The binder was modelled against a patch of the DUF4242 domain-containing protein from Rhodobacterales, where helices and neighbouring loops present a mixture of charged, polar and hydrophobic side chains. The structures and binding outcomes described here were all predicted, and no affinity was measured.

Target sequence: MKHWLAIHTYSNNETKREWQSPPESGPSTDEEFIRIGTFKNAKCLQQWMGTEDFFFCHWKAETEDDIYQALKELGSDMTLQTVVYESHRFVSAYKLTGEEIAYPPFKPLSE

Starting sequence of the 82-residue minibinder: SEEEIESSVRSRAKKAEKKAKQLGIDAKAEISIEDRIIRVHLIPKEELSERDRRLLTKIFQMFLRGQKKAAAKEGYRVEISQ

This is the structural model for those sequences.
């Protein structure tokens, strides 16, 4: 499976408020959040949410369509616009493996 | 309409059941409608730990979030319970 950076942008102020506020009934712990974000073909590994009009998620999946399908099952596609970017290197202090660091294929800078 | 709301709730509840089962929680949603209240009663196949009971409820609450809003616009309330 590959690693992906997902950028989620809120559809409107109501959606932003809902995502950035404790839900009456949604996941309240990191464990619950991660379990709900786990699917047969995609798993949300990390989320970085600040005060901006967007937030980031780290997904593990074979294809970007696997991520879009997971978001559709959650109903999140109705509240978020999502763009994903493949990330060829994953390095985390929370999961040290001793493996060699991966390198993406070189691409020249865009002019 | 009540029929569209009920159909949507039942459809999402089945998806929530499937999601829960994927996470190791085998449960059924029994759905009834009375007095503009749509009751989603969650029935686990086997007794659940407190952690899994909370997760089961939260899966359904999350999966039915849009349906709760749509129902409220037509004067219906969706209630989820175990």
């Amino acid at each position: 499976m590959k690693h992906w950076l997902a950028i989620h942008t809120y559809s409107n102020n109501e959606t932003k408020r809902e995502w950035q506020s404790p839900p009456e009934s949604g996941p309240s712990t990191d464990e619950e959040f991660i379990r709900i974000g786990t699917f047969k073909n995609a798993k949300c590994l990390q989320q970085w949410m600040g005060t901006e009009d967007f937030f980031f998620c780290h997904w593990k999946a074979e294809t970007e369509d696997d991520i879009y399908q997971a978001l559709k099952e959650l109903g999140s596609d109705m509240t978020l616009q999502t763009v994903v970017y493949e990330s060829h290197r994953f390095v985390s202090a929370y999961k040290l493996t001793g493996e060699e660091i991966a390198y993406p294929p070189f691409k020249p800078l865009s002019e | 309409s009540e029929e569209e709301i009920e159909s949507s709730v039942r459809s999402r509840a089945k998806k929530a059941e499937k999601k829960a089962k994927q996470l190791g929680i085998d449960a059924k949603a029994e759905i009834s409608i009375e007095d503009r209240i749509i009751r989603v009663h969650l029935i686990p196949k086997e007794e659940l730990s407190e952690r899994d009971r909370r997760l089961l409820t939260k899966i359904f609450q999350m999966f039915l979030r849009g349906q709760k809003k749509a129902a409220a616009k037509e004067g219906y309330r969706v209630e989820i319970s175990q």

Each mutant was compared with the parent, the best design up to that point. Residues belong to the binder unless identified as the target's.

Q61E+F63Y changed two residues in helix 2. Neither had definable contacts, because the starting design could not be placed reliably on the target. Predicted binding was essentially unchanged. The mutant's position was equally uncertain, and the starting design remained the parent.

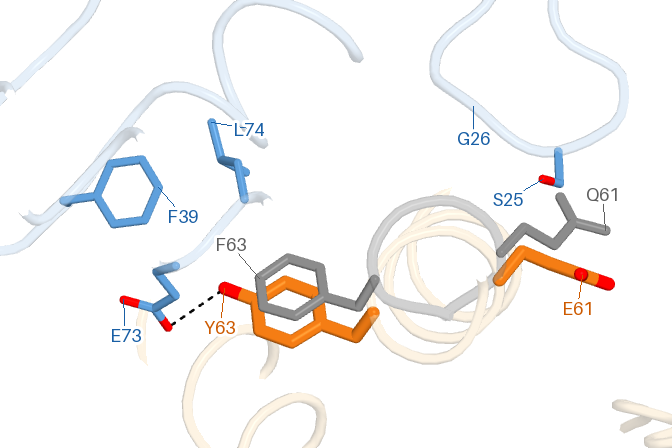
Q61E+F63Y near target S25, E73 and L74, with old side chains in gray, new ones in orange and target residues in blue. These views use one predicted model apiece and draw its polar contacts as dashes; some don't hold up in repeat predictions, and the text doesn't count them.

L23Q replaced a helix 1 leucine, likewise without known contacts. This mutant was expected to be a stronger binder and became the parent. It adopted a defined pose, in which Q23 lay against target R35 and hydrogen-bonded to both its side chain and its backbone. An amide can donate and accept hydrogen bonds, which leucine's side chain cannot, and this probably helped to anchor the helix.

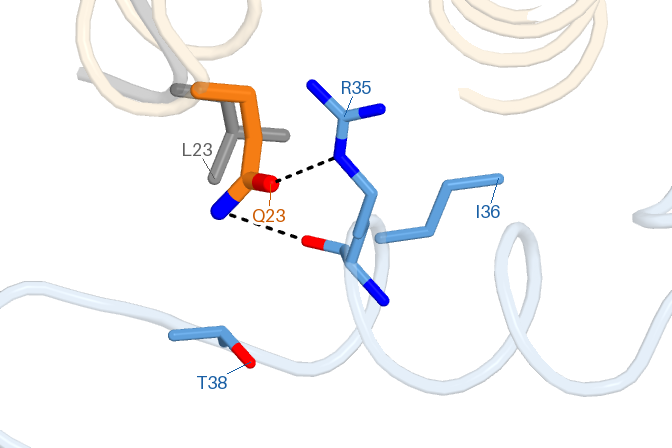
L23Q with target R35, I36 and T38.

K58F removed a helix 2 lysine that hydrogen-bonded to target S28 and the backbone of target G26. Predicted binding was greatly reduced, and the pose became uncertain. A rigid ring with no hydrogen-bond donor presumably suited this polar loop poorly.

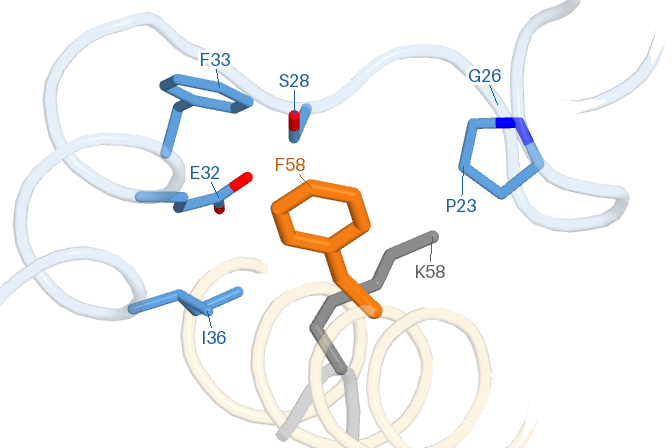
K58F with target G26, S28 and E32.

R12F+K19Y introduced two aromatics into helix 1. R12 had hydrogen-bonded to the backbone of target E73, while K19 had bonded to the backbone of target R35, I36 and T38 and rested against target I36 and F39. The mutant was predicted to bind far worse and had no dependable placement. Losing either donor to the target's backbone could have been responsible.

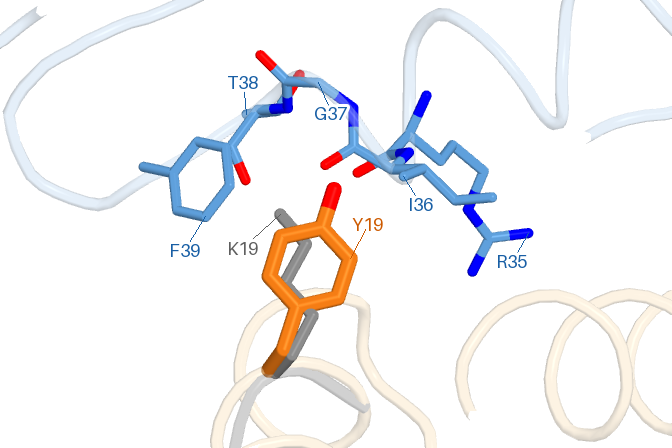
K19Y, superposed on the parent's pose, with target R35, I36, T38 and F39.

K19F+F63M altered the same lysine, along with a phenylalanine that lay against target E73. Predicted binding was reduced, and no reliable contacts could be assigned. Phenylalanine could not reproduce the hydrogen bonds of K19, although the loss of the ring at position 63 may also have contributed.

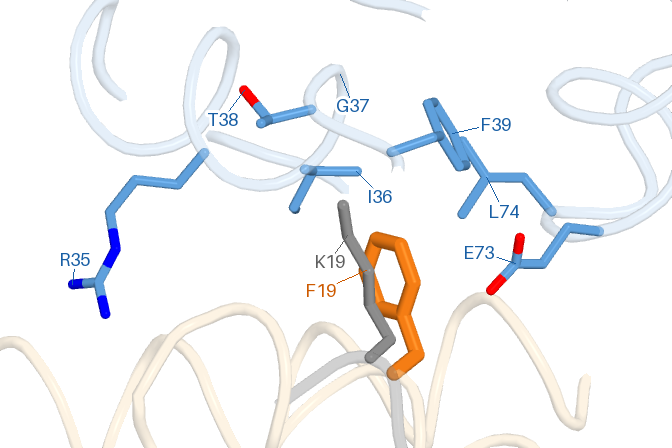
K19F with target R35, I36, T38 and F39.

R54V shortened a helix 2 arginine that formed a salt bridge with target E32 and a hydrogen bond with target S28. A weaker binder was expected, with its orientation unresolved. Valine has neither the reach nor the charge for those interactions, and its branching is less favourable in a helix.

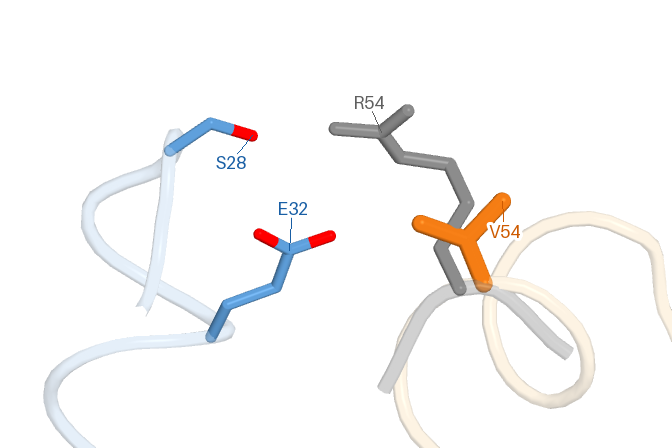
R54V with target S28 and E32.

Q23M exchanged the amide that engaged target R35 for a nonpolar chain of similar length. The mutant was predicted to bind worse. M23 touched target R35 and I36 and kept the hydrogen bond made by its own backbone, but the amide's bonds disappeared. K19 also lost its bond to the backbone of target R35, and K58 replaced R54 as the partner of target E32. Packing alone apparently could not substitute for the amide.

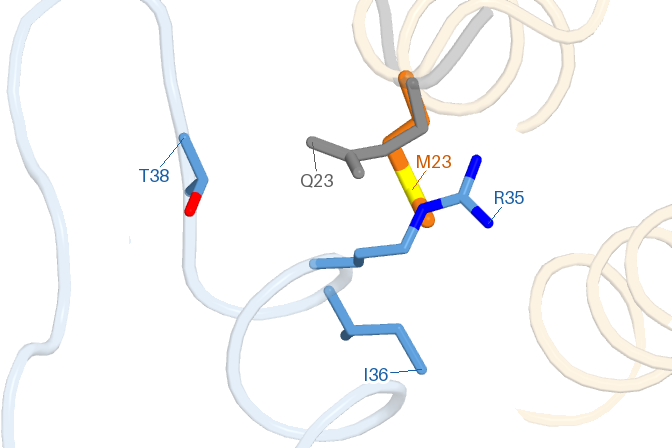
Q23M with target R35, I36 and T38.

Q23W put a large indole in place of the same glutamine beside target R35. Predicted binding was sharply reduced, and the complex was no longer well defined. The ring was probably too bulky and could not mimic the amide's hydrogen bonding.

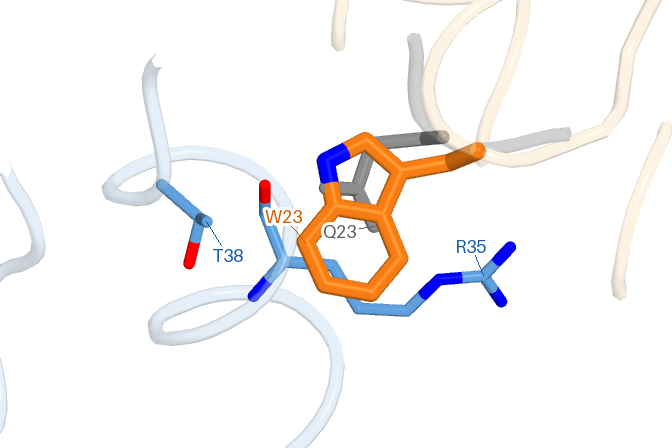
Q23W with target R35 and T38.

K19G removed the whole side chain that reached the backbone of target R35, I36 and T38. This mutant was expected to be a much weaker binder, and no clear pose emerged. As a single mutation, it showed that position 19 mattered in its own right, probably through its hydrogen bonds and packing, though glycine may also have loosened the helix.

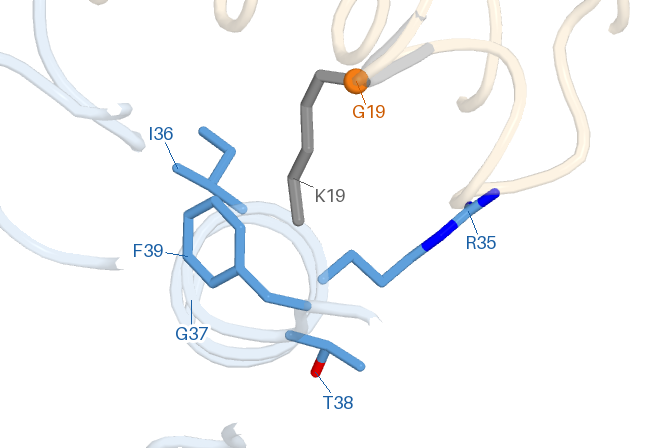
K19G, superposed on the parent's pose, with target R35, I36, T38 and F39.

Q61R+R65E changed a glutamine resting on target S25 and an arginine that only grazed target W19 and S25. Predicted binding was reduced. R61 still met target S25, and E65 hydrogen-bonded to it. Elsewhere, K58 gained a salt bridge with target E32, while R54 lost its bond to target S28. These contacts did not clearly explain the decline.

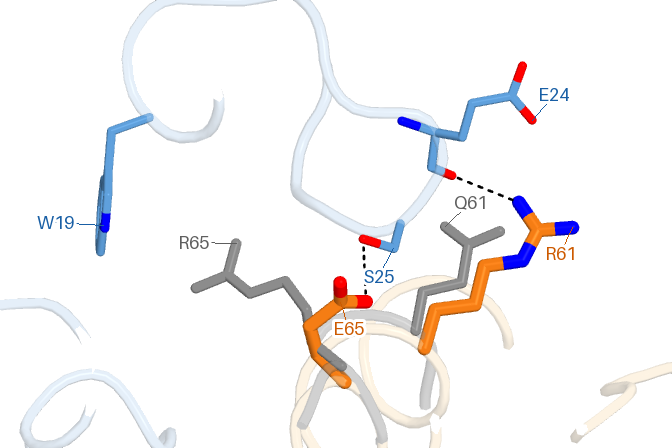
Q61R+R65E with target W19, E24 and S25.

L55D+Q61R paired the same mutation beside target S25 with replacement of a leucine that nestled against target E32, R35 and I36. The mutant was predicted to bind worse and could not be positioned with confidence. Aspartate would remove hydrophobic contact and bring a negative charge near target E32, but Q61R may have shared responsibility.

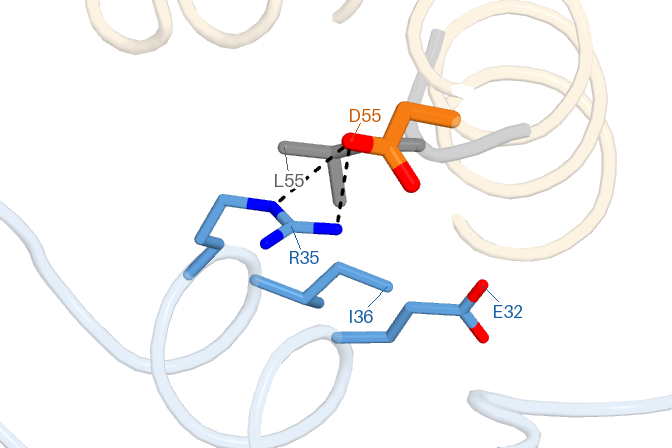
L55D with target E32, R35 and I36.

Q23R substituted arginine for the glutamine hydrogen-bonded to target R35. A far weaker binder was expected, and its placement was unreliable. Repulsion between the arginines was a plausible cause. With leucine, methionine and tryptophan also faring worse than glutamine, the site appeared to prefer a neutral, polar side chain of moderate size.

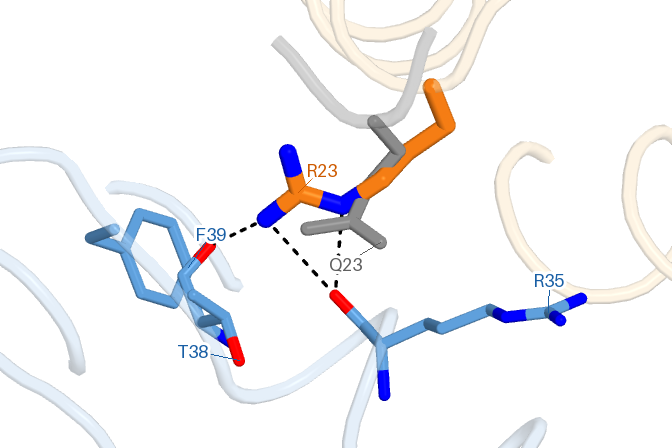
Q23R with target R35, T38 and F39.

K19Q+K58L replaced the lysines that hydrogen-bonded to the target around R35 to T38 and at G26 and S28, respectively. Predicted binding was reduced, leaving no trustworthy pose. Leucine could not donate to the loop, and glutamine may have matched the contacts of K19 poorly, but the two effects could not be separated.

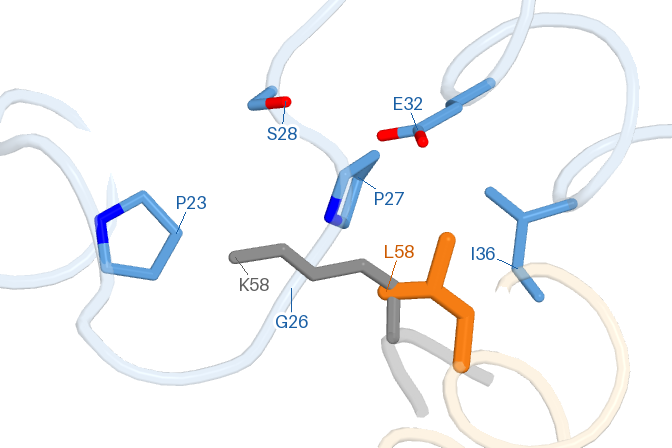
K58L with target G26, S28 and E32.

Q61E+G66N changed the glutamine against target S25 and a helix 2 glycine that had no persistent target contact. Predicted binding was greatly improved, and this mutant became the parent. N66 hydrogen-bonded to the backbone of target G75 and lay against target M78, whereas E61 only brushed target E24 and S25. R54, K58 and M62 gained packing against target E32, P23 and W19, respectively, although R54 and K58 lost their bonds to target S28. Asparagine plausibly extended the interface and steadied the helix, but G66N was not tested alone.

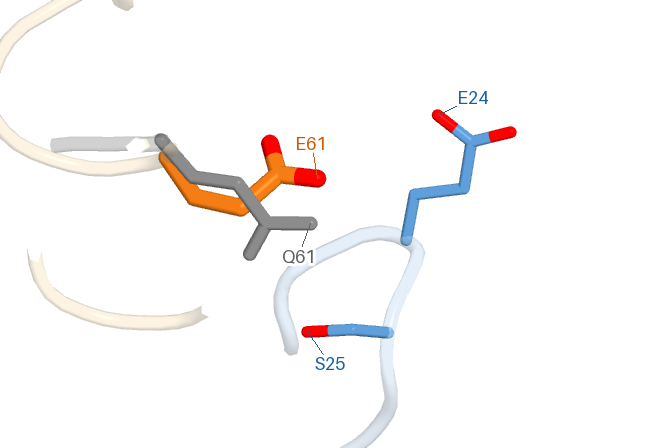
Q61E with target E24 and S25.

K19M+R65M removed the charges from the lysine bonded to the backbone of target R35, I36 and T38 and from the arginine now resting on target W19. The mutant was predicted to bind much worse, with no settled orientation. Methionine approximates the shape of lysine but cannot donate its hydrogen bonds, a likely cost to which R65M may have added.

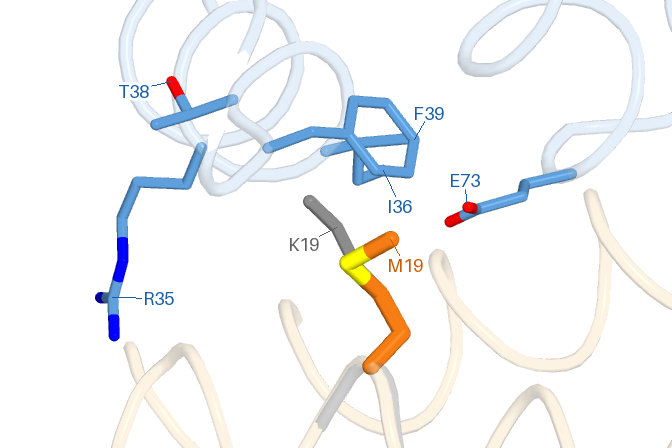
K19M, superposed on the parent's pose, with target R35, I36, T38 and F39.

R12L+L55D replaced the arginine bonded to the backbone of target E73 and the leucine seated against target E32, R35 and I36. Predicted binding was severely reduced, and the pose was again uncertain. The binder probably suffered from losing a polar anchor, a hydrophobic contact or both.

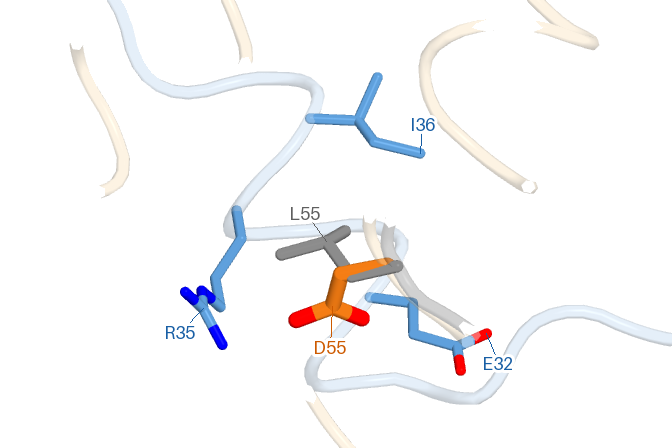
L55D, superposed on the parent's pose, with target E32, R35 and I36.

K19H+K69R changed the lysine that engaged target R35, I36, T38 and F39, together with a helix 2 lysine that touched and formed a salt bridge with target E18. The mutant was expected to be a stronger binder and was carried forward. H19 retained hydrogen bonds to the backbone of target R35 and I36, though not T38, and still lay against target I36 and F39. R69 kept the salt bridge and leaned on target E14. M62 gained contact with target I36 as L55 and I59 lost it, and E61 replaced K58 against target P23. A compact ring able to donate hydrogen bonds apparently suited position 19, although the gain could have come from either mutation.

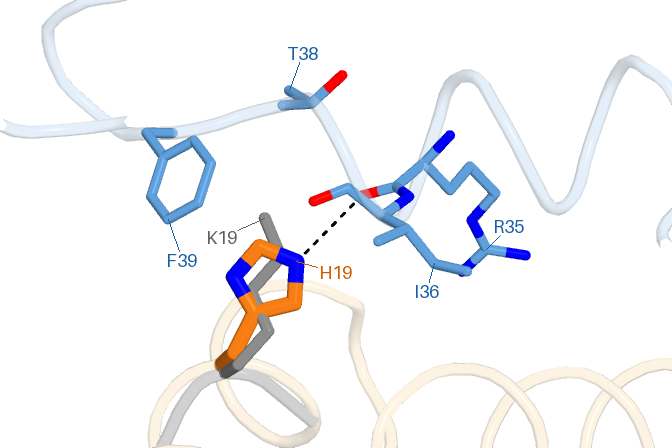
K19H with target R35, I36, T38 and F39.

The best design overall therefore carried K19H+L23Q+Q61E+G66N+K69R. It was predicted to bind far better than the starting design, with a confidently modelled interface.

Final sequence: SEEEIESSVRSRAKKAEKHAKQQGIDAKAEISIEDRIIRVHLIPKEELSERDRRLLTKIFEMFLRNQKRAAAKEGYRVEISQ

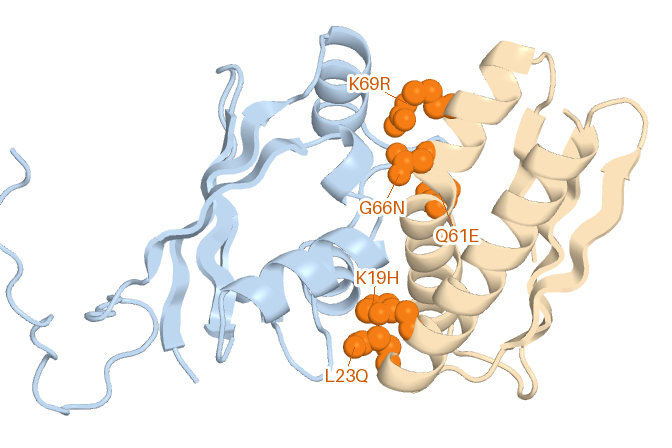
The final complex, with the target in pale blue, the binder in pale orange and side chains that differ from the start as orange spheres.

On helix 1, the predictions favoured side chains that hydrogen-bond to the target's backbone: glutamine at position 23 for target R35, histidine or lysine at 19 for target R35 and I36, and, less directly tested, arginine at 12 for target E73 and L74. On helix 2, they favoured keeping R54 opposite target E32 and K58 at the target loop containing G26. Hydrophobic contact came from L55 against target E32 and R35, M62 against target W19, I36 and L74, and F63 against target E73 and L74. N66 at target G75 and M78, E61 at target S25 and R69 at target E18 were supported only in combinations. Salt bridges from R51 to target E31 and from D52 to target R35 were present but untested.

The predictions argued against nonpolar, bulky or positive residues at position 23, glycine at 19, valine at 54 and phenylalanine at 58. Double mutants also cautioned against nonpolar residues at 12 and 19, aspartate at 55 and arginine at 61. Above all, they favoured preserving polar anchors on this surface over exchanging them for hydrophobic bulk.